Biochemist: A phenylalanine on a loop, among prolines and charged side chains, marks this site on a phosphatidylethanolamine-binding protein from Pancrustacea.

The target: MSHQKVLSFGLLMLAASCLAAANNEVEAVFKDNEVVPDVIAEAPHQFLKISYENGLNVDKGNELTPTQVQKQPTIEWEASDDAYYTLIMTDPDAPSRVEPKFREFRHWLVVNIPGNHLDQGEVLAAYVGSGPPKGTGLHRYVFLLYKQSGKLEFDEARVSNKSRKDRPKFKAATFAEKYKLGAPIAGNFYQAQWDDYVPTLHKQLSEE

The starting minibinder: MRERRSLDEWREERLEEAREGAIYYSEFYWDDFEEEEKSGDDRELFEWFLRFFERLLARELELERR

Predicted starting complex, target first:
Amino acid sequence: MSHQKVLSFGLLMLAASCLAAANNEVEAVFKDNEVVPDVIAEAPHQFLKISYENGLNVDKGNELTPTQVQKQPTIEWEASDDAYYTLIMTDPDAPSRVEPKFREFRHWLVVNIPGNHLDQGEVLAAYVGSGPPKGTGLHRYVFLLYKQSGKLEFDEARVSNKSRKDRPKFKAATFAEKYKLGAPIAGNFYQAQWDDYVPTLHKQLSEE
Amino acid sequence: MRERRSLDEWREERLEEAREGAIYYSEFYWDDFEEEEKSGDDRELFEWFLRFFERLLARELELERR
Repeated sequence: MSHQKVLSFGLLMLAASCLAAANNEVEAVFKDNEVVPDVIAEAPHQFLKISYENGLNVDKGNELTPTQVQKQPTIEWEASDDAYYTLIMTDPDAPSRVEPKFREFRHWLVVNIPGNHLDQGEVLAAYVGSGPPKGTGLHRYVFLLYKQSGKLEFDEARVSNKSRKDRPKFKAATFAEKYKLGAPIAGNFYQAQWDDYVPTLHKQLSEE
Repeated sequence: MRERRSLDEWREERLEEAREGAIYYSEFYWDDFEEEEKSGDDRELFEWFLRFFERLLARELELERR
């Protein structure tokens, strides 16, 4: 047994320790920001990579503006080619974090995503950016990625990006339980408060 | 200066904003009520949002005193 085999075991132990430390950070961030338990019972194992235009990233509860998040972001994860995925974007703080009477507002819901091809998924709720009411402070905008047991049939109403119908009073955890999605495998979130784009979004959501 | 009247004017403006917000958001969320909820509660959502924005104003005033 050479020094190379001992070093290889050492690298495996370091890799396992790094994975455990990264998993602990995800759990800590989700608990410290109360995404656990407000949205989900268990934190995911890794942060989801979410990129908006102009080099803006979703990063562990950072503040972005409604103006900055108008357009659908790019989402990246390590997908299995044969797997199907569900992506949920939800705001638990509707109409405010202090008084979330309409918890949760679904912003984006895409199911049956084959592999890493988000654009080939079945859209149940078209993407809409942040629209927090003026004066309600910061809202959390939470992304959750689930691995499906296979391709599923989703008997759900569809909502376009010009409609608010059925977006409030959503429960991401209840949806995941209904389709047996298990715990999310990745997630992330940003926070946003009102800016002068919000009235434009609200008018858009009232078109249908 | 006119600080006393300015504070009274500030409060009146905030109350009017609360009423405008209550009208707008009660209408924005109205379609999410079940049919049975709508039948008995014509103005309940408006009143909830009116009180909601009034509570936000009260919290702002509390923070300003600190």

Structural biologist: That is target Phe102. Residues numbered up to 66 here are the binder's, and higher ones are the target's. All structures and binding changes are model predictions, not observations.

Biochemist: What does Glu27Asp + Asp32Leu do?

Structural biologist: Glu27 makes a backbone hydrogen bond with target Arg164, and Asp32 rests on Pro168. Predicted affinity falls. No reliable pose emerges, and either substitution could be responsible.

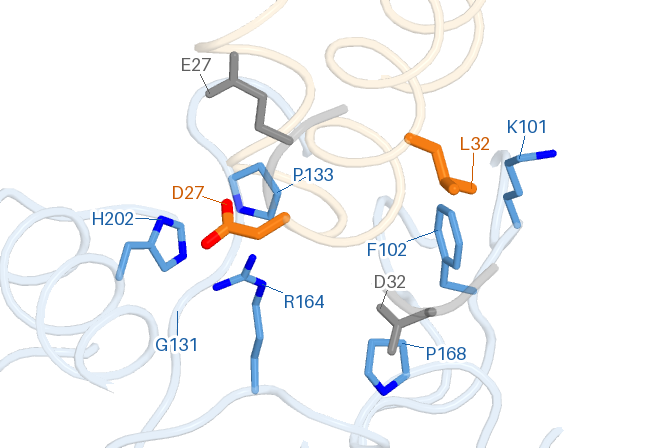
Glu27Asp + Asp32Leu overlaid on the earlier pose near Arg164 and Pro168, with old side chains gray, new ones orange and target residues blue. Here and below, any dashes link polar atoms that lie close in one sampled model; the discussion ignores those that don't recur across predictions.

Biochemist: And Asp32Ala?

Structural biologist: This removes the carboxylate beside Pro168. Predicted affinity rises sharply, making this design the incumbent. Ala32 touches both Pro168 and Phe102, and Phe33 gains contact with Lys101. A methyl group probably suits those nonpolar rings better than a charge that is costly to bury.

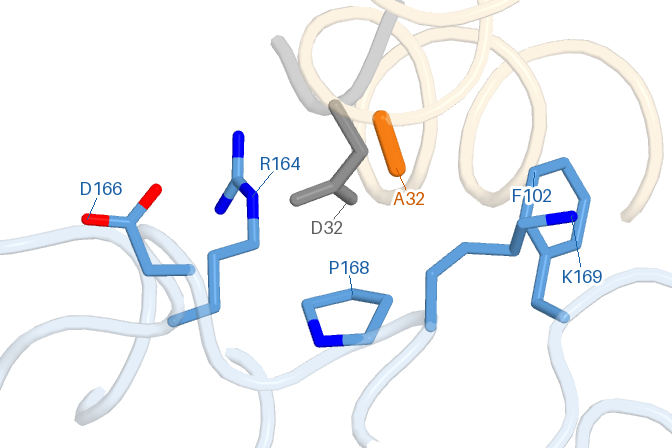
Asp32Ala with Phe102 and Pro168.

Biochemist: What about Glu27Asp + Glu36Asn?

Structural biologist: In the incumbent, Glu27 grazes Arg164 and Glu36 lies against Lys169. The design is predicted to bind much worse. Its placement is uncertain; losing the acid near Lys169 may matter, but neither substitution is isolated.

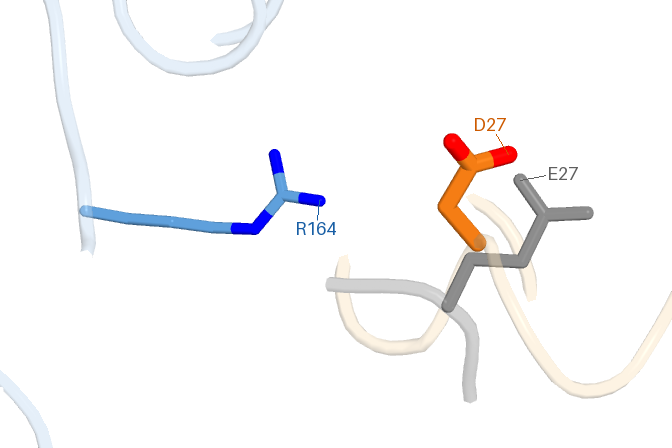
Glu27Asp overlaid on the earlier pose beside Arg164.

Biochemist: Phe28Ile?

Structural biologist: Phe28, in the first helix, contacts Phe105, Arg164 and Leu205, with a backbone hydrogen bond to Arg164. Predicted affinity decreases greatly. Isoleucine touches only Arg164 and His202, and Tyr24, Ala32 and Phe33 each lose an interaction. The shorter, branched side chain apparently cannot span the ring's hydrophobic patch.

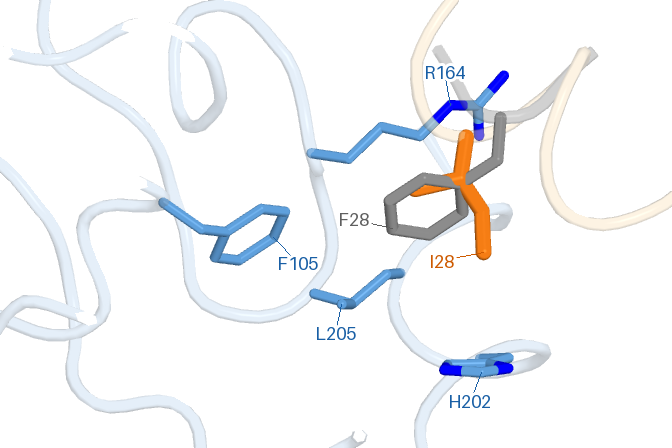
Phe28Ile among Phe105, Arg164, His202 and Leu205.

Biochemist: How does Phe28Gln + Ala32Gly + Arg55Gln fare?

Structural biologist: It replaces that ring, the methyl against Phe102 and Pro168, and Arg55's salt bridge to Glu99. Predicted affinity is far lower, with no dependable pose. Each loss could contribute, as could glycine's tendency to loosen helices.

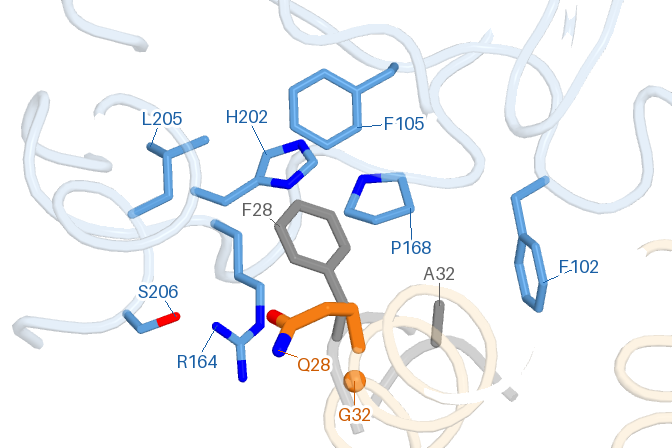
Phe28Gln + Ala32Gly overlaid on the earlier pose near Phe102, Phe105 and Pro168.

Biochemist: And Trp48Met, in the second helix?

Structural biologist: Trp48 covers Pro95, Glu99 and Lys101. The substitution is predicted to impair binding severely. Methionine misses Glu99, the binder shifts, and Tyr24 and Tyr25 lose their hydrogen bonds to His202. The broad indole may brace the whole arrangement.

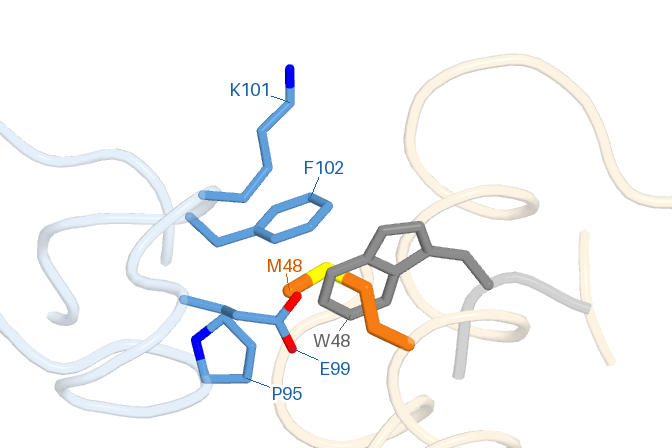
Trp48Met beside Pro95, Glu99 and Lys101.

Biochemist: What happens with Ala32Met + Phe53His + Leu56Ile?

Structural biologist: Ala32 sits against Phe102 and Pro168, Phe53 brushes Lys134, and Leu56 meets Gly135 and Thr136. Predicted affinity falls steeply, and the pose is unresolved. Methionine might crowd alanine's space, though the other substitutions cloud that inference.

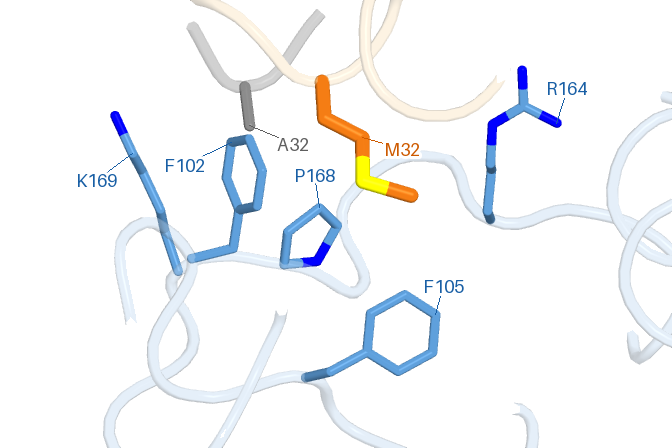
Ala32Met near Phe102 and Pro168.

Biochemist: Does the charge reversal Glu17Lys matter?

Structural biologist: Glu17 has no lasting target contact. Predicted affinity is essentially unchanged, so the incumbent stays. Lysine also finds no steady partner, which probably explains the tolerance.

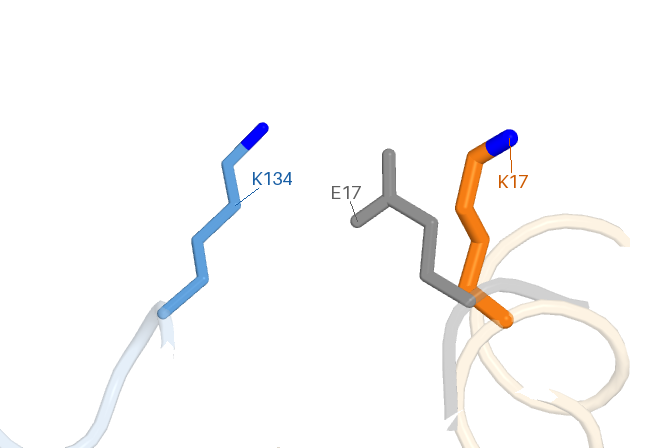
Glu17Lys with target Lys134.

Biochemist: And Tyr29Phe?

Structural biologist: Tyr29 nestles against Phe102 and Pro168. Without its hydroxyl, the design is predicted to bind far worse. No trustworthy pose results, and the ring's packing contacts do not explain why the hydroxyl should matter.

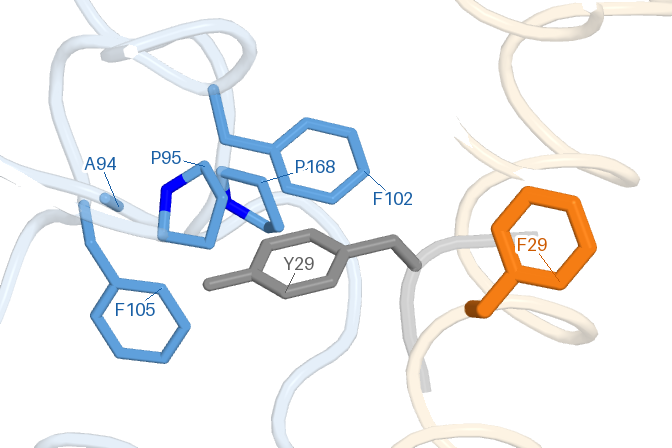
Tyr29Phe overlaid on the earlier pose near Phe102 and Pro168.

Biochemist: What about Phe28Gln alone?

Structural biologist: Again the ring between Phe105, Arg164 and Leu205 is replaced. Predicted affinity is lower. Glutamine touches and hydrogen-bonds to Arg164 but, like isoleucine, misses Phe105 and Leu205. A polar bond seemingly cannot replace that hydrophobic coverage.

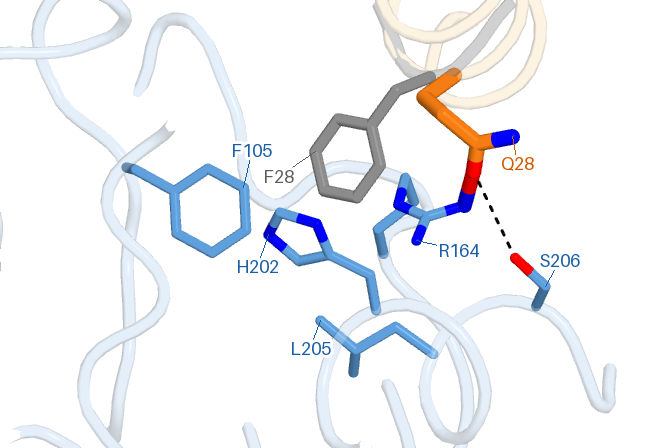
Phe28Gln with Phe105, Arg164 and Leu205.

Biochemist: Glu37Asp + Leu56Ile?

Structural biologist: Glu37 has no stable partner in the incumbent, while Leu56 lies on Gly135 and Thr136. The pair is predicted to improve binding and is carried forward. Asp37 remains free and Ile56 touches the same residues, so the contacts reveal neither why nor which substitution helps.

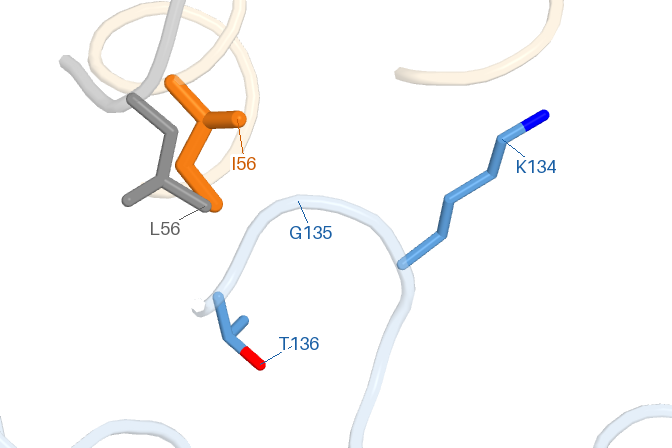
Leu56Ile beside Gly135 and Thr136.

Biochemist: How does Phe28Ile + Glu34Asp compare with that incumbent?

Structural biologist: Phe28 still reaches Phe105, Arg164 and Leu205; Glu34 holds nothing steadily. Predicted affinity decreases. Ile28 keeps only Arg164, and Tyr24 and Tyr25 lose their hydrogen bonds to His202. New backbone hydrogen bonds form with Lys165 and Asp166, but Asp34 brings like charge near Asp166. Both that repulsion and the missing ring may count.

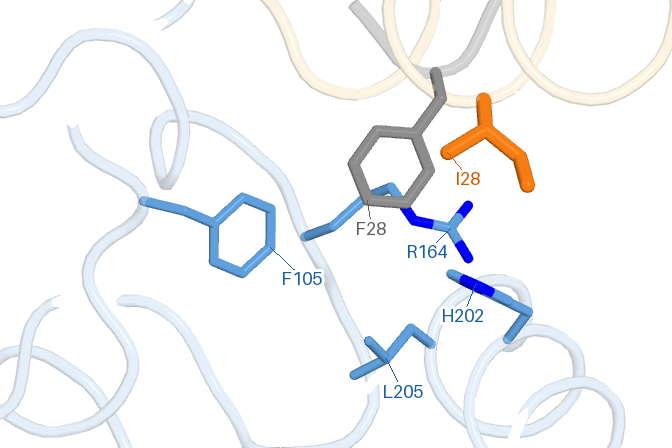
Phe28Ile with Phe105, Arg164 and Leu205.

Biochemist: And Ser39Leu + Trp48Tyr?

Structural biologist: Ser39, in the connecting loop, makes no consistent contact, whereas Trp48 spans Pro95, Glu99 and Lys101. Predicted affinity is much lower. Leu39 reaches Phe102, but Tyr48 retains only Lys101. As with methionine, reduced coverage is a plausible cause, although Leu39 may share the blame.

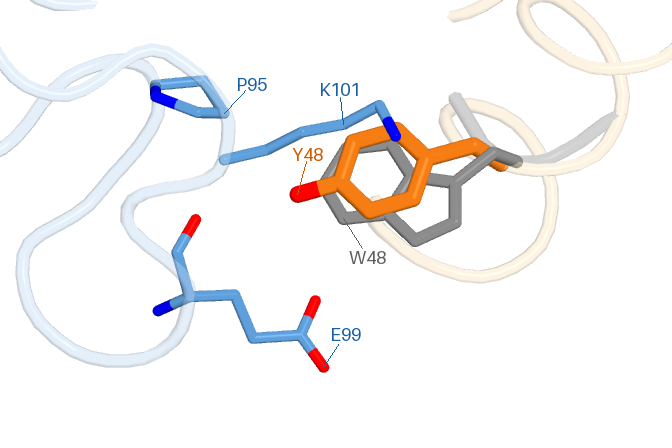
Trp48Tyr with Pro95, Glu99 and Lys101.

Biochemist: What does Tyr24Leu + Lys38Gly + Leu63Glu do?

Structural biologist: Tyr24 leans on His202 and hydrogen-bonds to its backbone; the other two have no persistent target contacts. Predicted affinity increases, and this becomes the incumbent. Leu24 only skims His202, so that hydrogen bond appears dispensable. Gly38 and Glu63 stay unengaged. They might ease the loop's turn and make the surface more polar, but the contacts leave the gain unexplained.

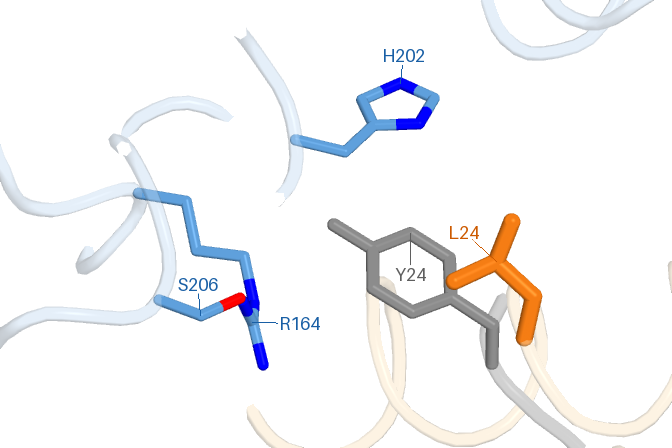
Tyr24Leu near Arg164 and His202.

Biochemist: And Phe28Ile + Asp31Ser + Leu57Ala?

Structural biologist: Phe28 now touches His202 alongside Phe105, Arg164 and Leu205; Asp31 and Leu57 lack steady partners. The design is predicted to bind worse. Ile28 again misses Phe105 and Leu205, and Ser31 just brushes Arg164 and Lys165. Ala32 gains a backbone hydrogen bond with Asp166 but leaves Phe102, and Glu36 loses its salt bridge to Lys169. Losing the ring is a likely contributor, though not isolated here.

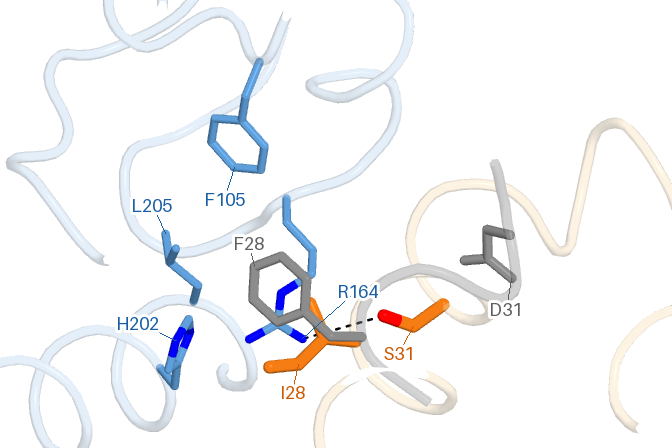
Phe28Ile + Asp31Ser with Phe105, Arg164, His202 and Leu205.

Biochemist: Which design is best overall?

Structural biologist: The one carrying Tyr24Leu + Asp32Ala + Glu37Asp + Lys38Gly + Leu56Ile + Leu63Glu. It is predicted to bind far better than the start, with a confidently modelled interface.

Its sequence: MRERRSLDEWREERLEEAREGAILYSEFYWDAFEEEDGSGDDRELFEWFLRFFERILARELEEERR

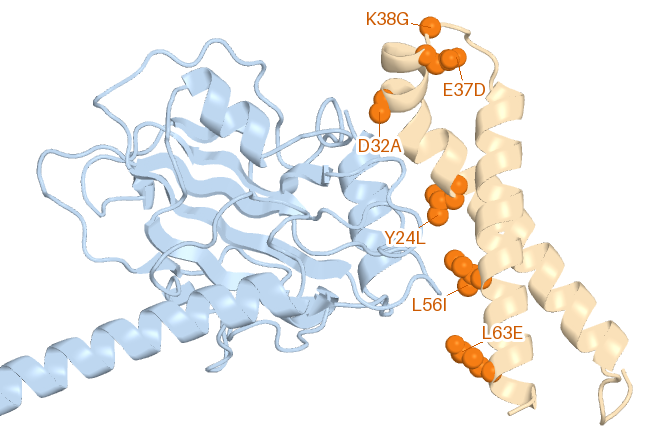
The final complex, target pale blue and binder pale orange, with side chains that differ from the start as orange spheres.

Biochemist: So what does this target want from a binder?

Structural biologist: The predictions favor a nonpolar surround for target Phe102, supplied by Tyr29, Ala32, Phe33, Leu45 and Phe49. Position 32 does best with alanine among the residues tried, and position 29 prefers tyrosine to phenylalanine. Large aromatics anchor either side: Phe28 against Phe105, Arg164 and Leu205, and Trp48 across Pro95, Glu99 and Lys101.

Tyr25 at His202, Phe52 at Pro95, and Ile56 at Gly135 and Thr136 extend the packing, while Glu36 pairs with Lys169 and Arg55 with Glu99. None of those five is tested alone.

The predictions argue against shrinking the aromatics at 28 or 48, removing Tyr29's hydroxyl, or keeping an acid at 32. They leave more freedom at 17, 24, 37, 38 and 63.